Reshaping a helical minibinder against Sm D2

A helical binder on a β-sheet faces an awkward chemical problem: it must cover nonpolar side chains closely while accommodating the charged groups between them. The site on small nuclear ribonucleoprotein Sm D2, a core spliceosomal protein, presented such a mixture to a 63-residue minibinder. Nothing was tested at the bench, and all structures and effects on binding described here were computed predictions.

The target sequence was: MSRPMDEDTNQGGKNEEEEFNTGPLSVLMMSVKNNTQVLINCRNNKKLLGRVRAFDRHCNMVLENVREMWTEVPKTGKGKKKAQPVNKDRFISKMFLRGDSVIIVLRNPK

The starting binder sequence was: SFEEFKRGVKGILKNRFEEDKSRLSKADQREIRRLLKEHDNAKTSEEVFGYVEQTMDIIKKVQ

Predicted structure:
């Protein structure tokens, strides 16, 4: 009996409910339905905090009101001073994110 | 680019439509197809998101 992604317990007729109940798709679905924020770790070392407007089973998604966050180590070309990491962020009102860039999706802890 | 953004968003909406199509009425299917076609004419991200909202509002009815 298969219960992985898209199987049974999600009352929308999906037969992968176990994956939707415990995996990133369940978090994305909650964000769409309840307009809640999610935190997404991406392979390019950036974190995204935003709201999901649409998504598919490959975790491709449309995000709104996104805070993009990352850390940079400034390149020092002179002296003995070692660079300290600097936290950066920017706001992106609307964006598309490829699912193959996603490492993990988390509910906003608040 | 904006054109890549538009195409990516439309792809997501098409995937969701195909998954739920059999549970949608013929009228709703026709309306979503119309929205997807008009999506190609969007010139701003705001217009794209307007089509996202309208399409997802229909799809949500059968979730």
């Amino acid at each position: 009996m298969s219960r992985p992604m898209d199987e049974d317990t999600n009352q929308g007729g999906k037969n992968e409910e176990e994956e939707f109940n415990t995996g990133p798709l369940s978090v994305l679905m909650m964000s769409v339905k309840n307009n809640t924020q999610v935190l997404i770790n991406c392979r390019n070392n950036k974190k995204l905090l935003g709201r999901v407007r649409a998504f598919d089973r490959h975790c491709n998604m449309v995000l709104e009101n996104v805070r993009e966050m990352w850390t940079e180590v400034p390149k020092t070309g002179k002296g003995k001073k070692k660079a300290q990491p600097v936290n950066k962020d920017r706001f992106i009102s609307k964006m598309f994110l490829r699912g193959d860039s996603v490492i993990i999706v988390l509910r906003n802890p608040k | 680019s904006f054109e890549e953004f538009k195409r990516g968003v439309k792809g997501i909406l098409k995937n969701r439509f195909e998954e739920d199509k059999s549970r949608l009425s013929k009228a709703d299917q026709r309306e979503i197809r119309r929205l997807l076609k008009e999506h190609d004419n969007a010139k701003t991200s705001e217009e794209v998101f307007g089509y996202v909202e309208q399409t997802m509002d229909i799809i949500k009815k059968v979730q």

Each variant was compared with the parent sequence, meaning the best design up to that point. All replacements were in the binder.

Changing phenylalanine 5 to tryptophan and arginine 16 to valine gave a variant that scored below the parent sequence. On helix 1, Phe5 had rested against the target's Met95 and Phe96, and Arg16 against its Phe55. The variant could not be placed reliably, so an oversized ring and a shortened reach were only possible explanations.

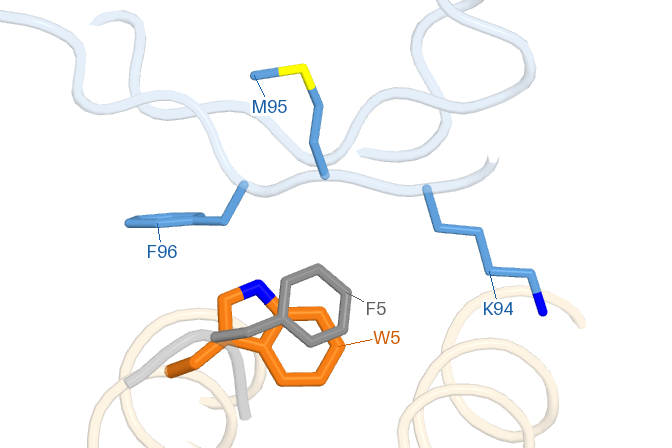
Phenylalanine 5 to tryptophan, with the old side chain in gray, the new one in orange, and target Lys94, Met95 and Phe96 in blue. Each close-up shows one of several predicted models, with close polar atoms joined by dashes; some don't hold up in repeat predictions, and the text doesn't count them.

With isoleucine 12 to glutamine and glutamate 19 to aspartate, the design scored far below the parent sequence. Ile12 had nestled among target Ala54, Phe55, Asn60, Met61 and Phe96, whereas Glu19, further along helix 1, had no steady partner. No clear binding mode emerged, plausibly because a polar amide is costly to bury.

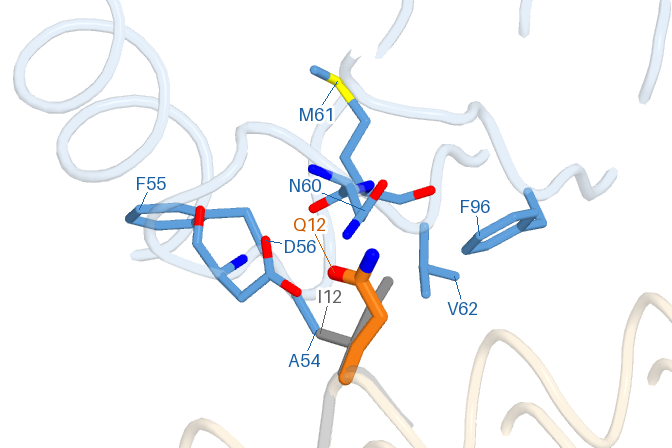
Isoleucine 12 to glutamine near target Phe55, Met61 and Phe96, overlaid on the parent's pose.

The pairing of glycine 8 to glutamate with arginine 16 to glutamine also scored far below the parent sequence. Gly8 had only grazed target Phe96. An acid beside that ring, or losing arginine's contact with target Phe55, might have hurt, but the modelled complex was too uncertain to tell.

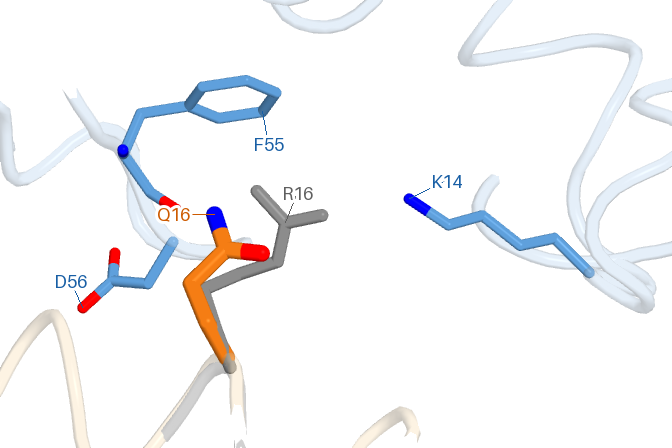
Arginine 16 to glutamine near target Phe55 and Asp56, overlaid on the parent's pose.

Next came arginine 16 to valine with glutamate 19 to tryptophan, which scored below the parent sequence. The new contacts were unresolved. Valine is short and favors helices less than arginine does, so it may have reached target Phe55 poorly, though the bulky tryptophan could also have contributed.

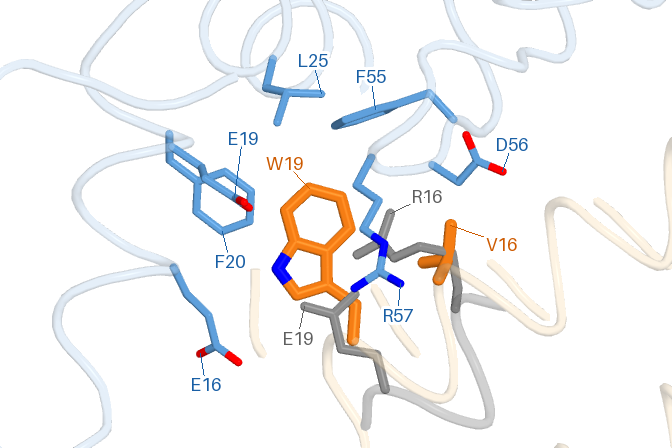
Glutamate 19 to tryptophan and arginine 16 to valine near target Phe55, Asp56 and Arg57.

A variant carrying asparagine 15 to glutamine and methionine 56 to tyrosine scored below the parent sequence. Asn15 had hydrogen-bonded to target Asp56, while Met56 on helix 3 had touched target Ala54. A longer amide could have misaligned the bond and a rigid ring could have fitted badly, but no dependable structure supported either idea.

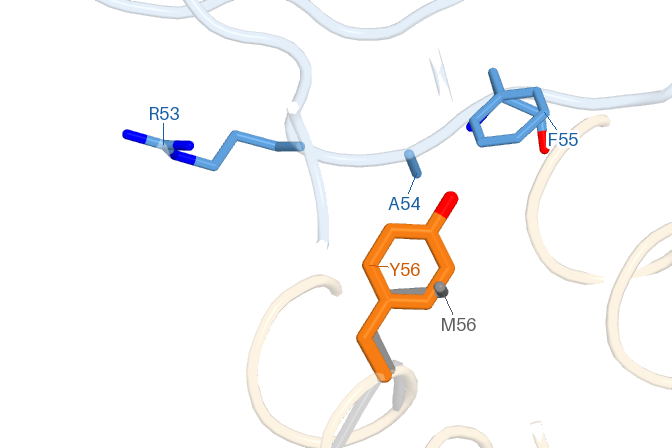
Methionine 56 to tyrosine near target Arg53, Ala54 and Phe55, overlaid on the parent's pose.

Converting aspartate 20 to asparagine and aspartate 57 to asparagine left the design level with the parent sequence. Neither acid had held a steady target contact, and of the new amides only Asn20 brushed the target, at Glu16. These charges seemed to matter little, and the replacements were not kept.

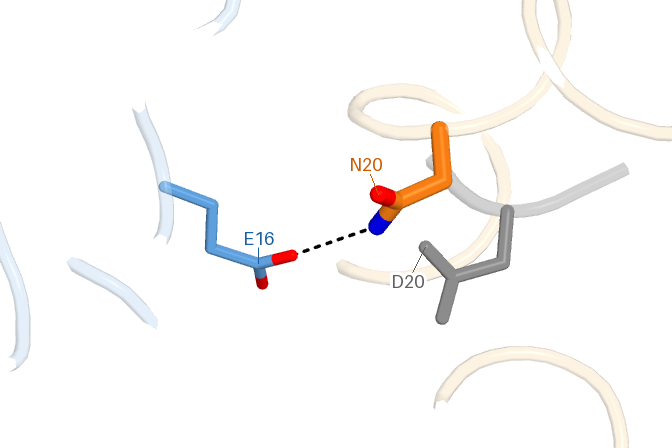
Aspartate 20 to asparagine near target Glu16.

Arginine 23 to serine, made with phenylalanine 49 to glutamate, scored far below the parent sequence. Arg23 had lacked a regular partner, but Phe49 on helix 3 had spread across target Arg53, Val62, Leu63, Glu64 and Lys94. The binder lost its defined position, suggesting that a carboxylate could not stand in for the ring even with basic residues nearby.

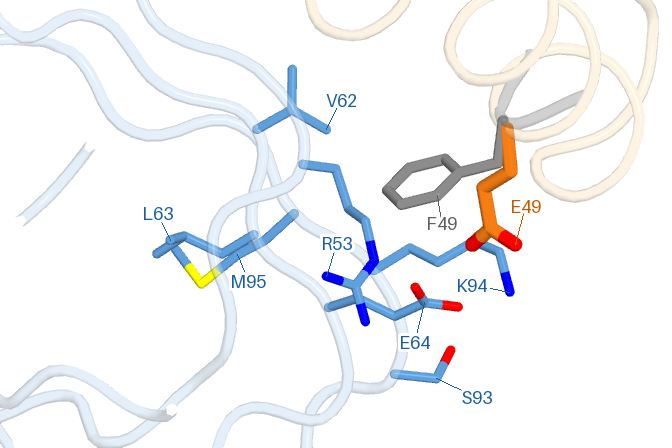
Phenylalanine 49 to glutamate near target Arg53, Val62 and Lys94, overlaid on the parent's pose.

Combining valine 9 to isoleucine with asparagine 15 to aspartate put the score far below that of the parent sequence. Val9 on helix 1 had sat against target Val62. The variant's placement was doubtful, but an extra carbon may have crowded that spot, and Asp15 may have repelled target Asp56.

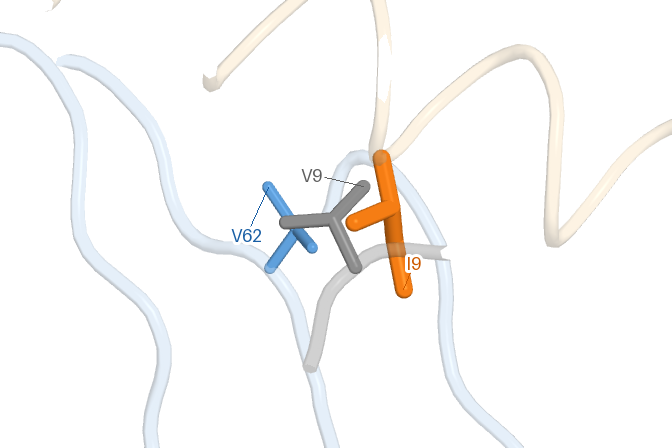
Valine 9 to isoleucine near target Val62.

The variant with valine 9 to glutamate and glutamate 19 to aspartate scored below the parent sequence. It settled into no convincing arrangement. Since binder position 19 had been disengaged, a charge facing the target's nonpolar Val62 seemed the likelier cause.

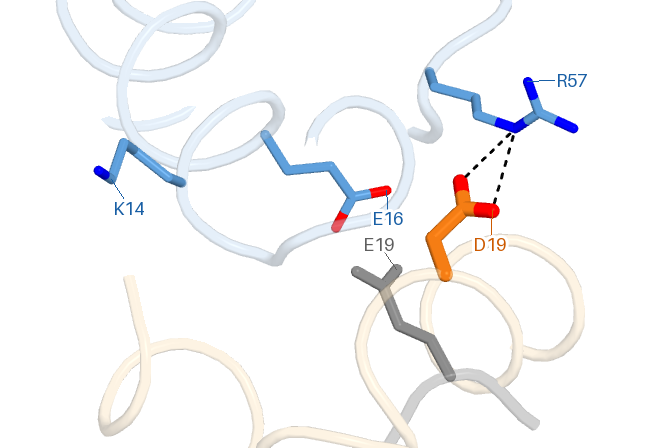
Glutamate 19 to aspartate near target Lys14, Glu16 and Arg57.

When arginine 16 to glutamine was joined by serine 45 to aspartate, the result scored below the parent sequence. Ser45 on helix 3 had only skimmed target Lys94. An acid could attract that lysine, but losing arginine's packing against target Phe55 may have outweighed this, and the new geometry remained uncertain.

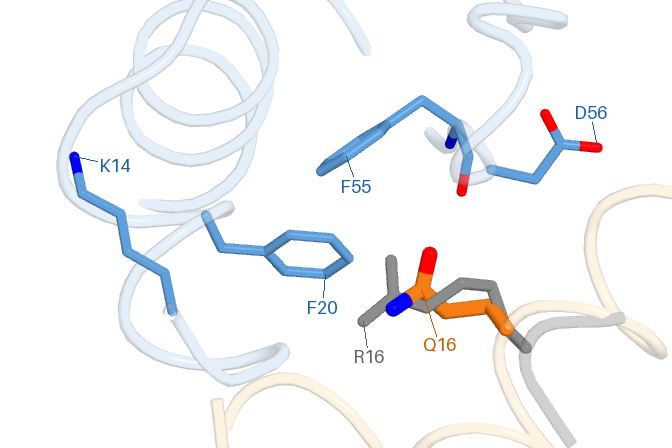
Arginine 16 to glutamine near target Phe20, Phe55 and Asp56.

Arginine 16 to lysine plus phenylalanine 49 to isoleucine likewise scored below the parent sequence. Charge and nonpolar character were preserved, yet no trustworthy complex was predicted. Shape may have mattered, since both replacements removed flat groups, one near target Phe55 and the other over target Val62.

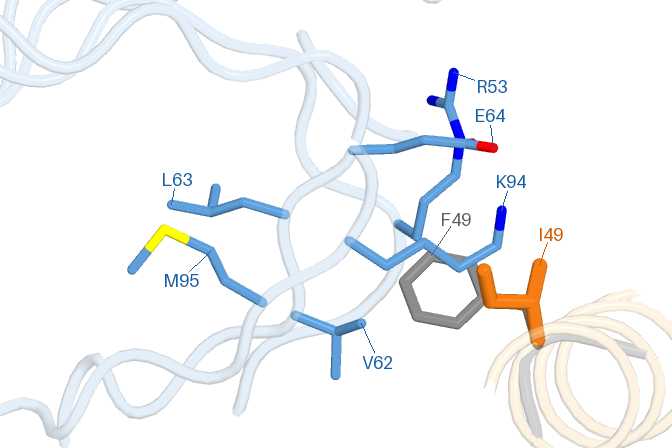
Phenylalanine 49 to isoleucine near target Arg53, Val62 and Lys94, overlaid on the parent's pose.

Changing serine 45 to aspartate and valine 52 to leucine gave a variant that scored above the parent sequence. Asp45 lay against target Lys94 and formed a salt bridge with it. Also on helix 3, Val52 had scarcely reached target Arg53 and Ala54, whereas the longer leucine packed against that alanine. Either replacement could have helped.

Elsewhere, binder Phe5 gained contact with target Val62, and Arg16 shifted its packing from target Phe55 to Asp56. Binder Phe49 and Met56 lost touch with target Glu64 and Ala54, respectively. This variant became the parent sequence.

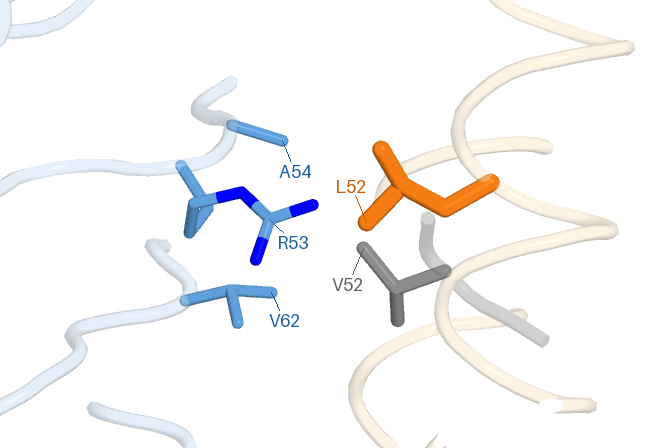
Valine 52 to leucine near target Arg53, Ala54 and Val62.

Glutamate 19 to leucine with arginine 23 to leucine scored far below the new parent sequence. In that parent, binder Glu19 had formed a salt bridge with target Arg57, and binder Arg23 another with target Glu16. Leucines could supply neither, which may explain why the variant had no well-defined placement.

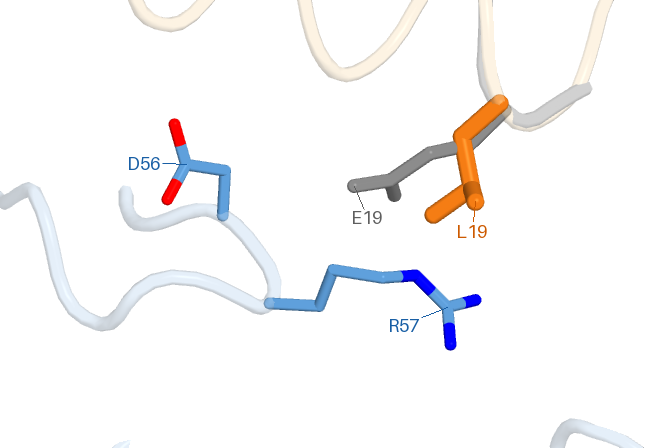
Glutamate 19 to leucine near target Asp56 and Arg57, overlaid on the parent's pose.

With valine 9 to threonine and arginine 16 to glutamine, the design scored below the parent sequence. Thr9 still met target Val62, and Gln16 kept a hydrogen bond that arginine had made to the backbone of target Phe55. Its packing against target Asp56 was gone, however, and threonine's hydroxyl may have suited its nonpolar neighbor poorly.

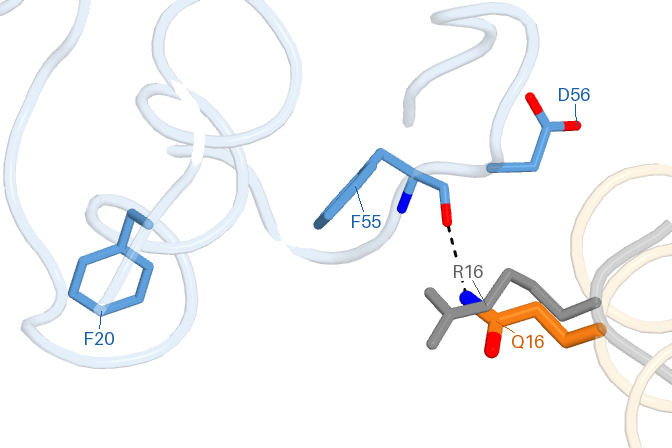
Arginine 16 to glutamine beside target Phe20, Phe55 and Asp56.

Making glutamate 19 to glutamine together with aspartate 45 to glutamate sent the score far below that of the parent sequence. Both original acids had formed salt bridges, to target Arg57 and Lys94 respectively. Neutralizing one and lengthening the other may have disrupted both, although the new contacts could not be established.

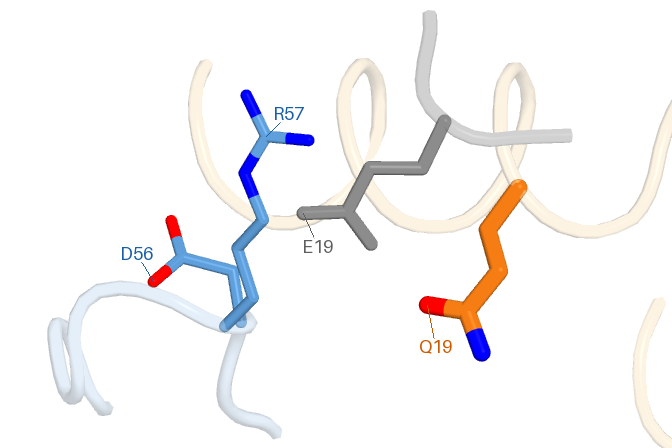
Glutamate 19 to glutamine near target Asp56 and Arg57.

A variant bearing glutamate 19 to isoleucine and phenylalanine 49 to leucine scored far below the parent sequence. Ile19 touched target Arg57 without pairing with its charge. Leu49 retained target Lys94 but lost Arg53 and Val62. A new contact between binder Leu52 and target Arg53 apparently could not compensate.

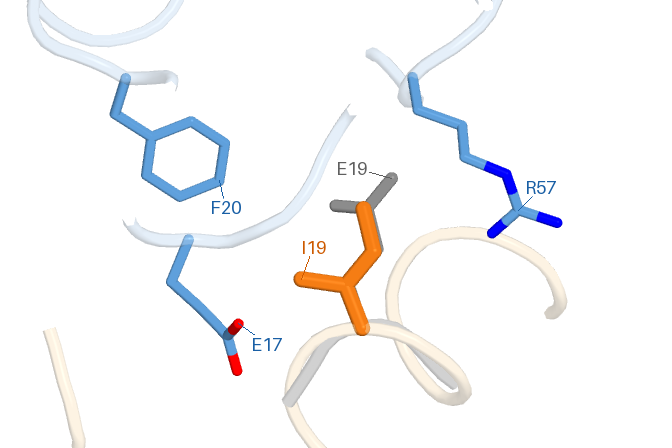
Glutamate 19 to isoleucine near target Glu17, Phe20 and Arg57, with the parent overlaid on the variant's pose.

The pairing of glycine 8 to lysine with glutamate 19 to aspartate scored far above the parent sequence. Lys8 lay against target Phe96, which glycine had hardly reached, and lysine may also have steadied helix 1. The shorter Asp19 preserved the salt bridge to target Arg57. Binder Leu52 gained contacts with target Arg53 and Val62, while Arg16 exchanged its hydrogen bond to the backbone of target Phe55 for packing against that residue. Both replacements were kept, though their separate contributions were unknown.

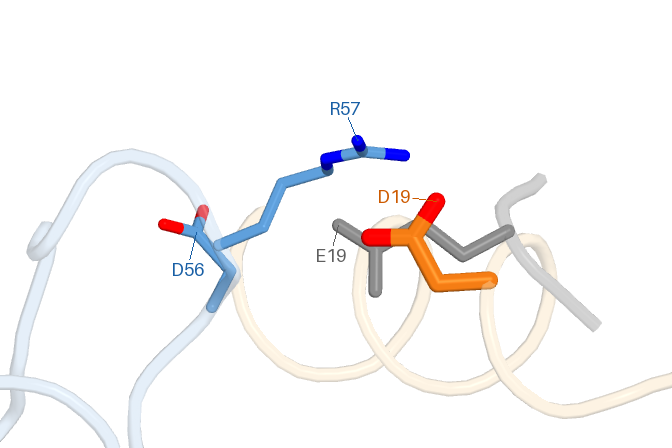
Glutamate 19 to aspartate near target Asp56 and Arg57.

That variant, carrying Lys8, Asp19, Asp45 and Leu52, was the best overall. It scored far above the starting design, and its interface was predicted with confidence.

Its sequence was: SFEEFKRKVKGILKNRFEDDKSRLSKADQREIRRLLKEHDNAKTDEEVFGYLEQTMDIIKKVQ

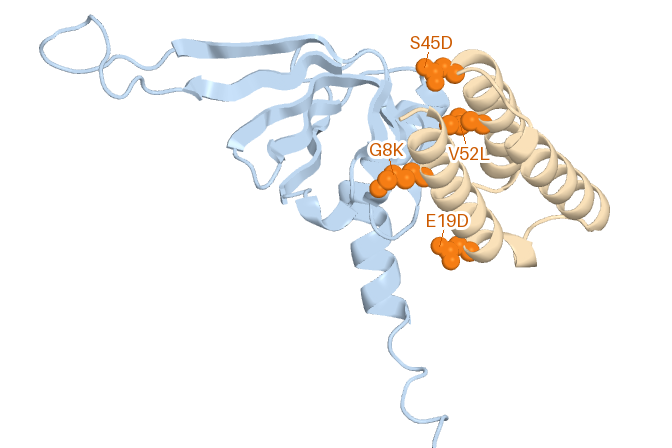
The final complex, with the target in pale blue, the binder in pale orange, and side chains that differ from the start as orange spheres.

The predictions favored a nonpolar center on the target's strands. On helix 1, Phe5 covered target Met95 and Phe96, Val9 met target Val62, and Ile12 filled the patch around target Phe55 and Met61. On helix 3, aromatic Phe49 and aliphatic Leu52 shared target Arg53 and Val62, with Met56 against target Ala54. Binder Lys60 and Gln63 extended the final interface to the target helix around Lys33, but were never varied.

Around that center, the predictions favored long side chains at binder positions 8 and 16, with lysine against target Phe96 and arginine against target Phe55 and Asp56. They also favored a short neutral amide at 15 to hydrogen-bond with target Asp56, and short acids at 19 and 45 facing target Arg57 and Lys94. They disfavored variants that made the center polar, replaced Phe49 or Arg16, put an acid opposite target Asp56, or removed the charge at binder position 19. Because replacements always came in pairs, each of these preferences remained an inference about predicted binding.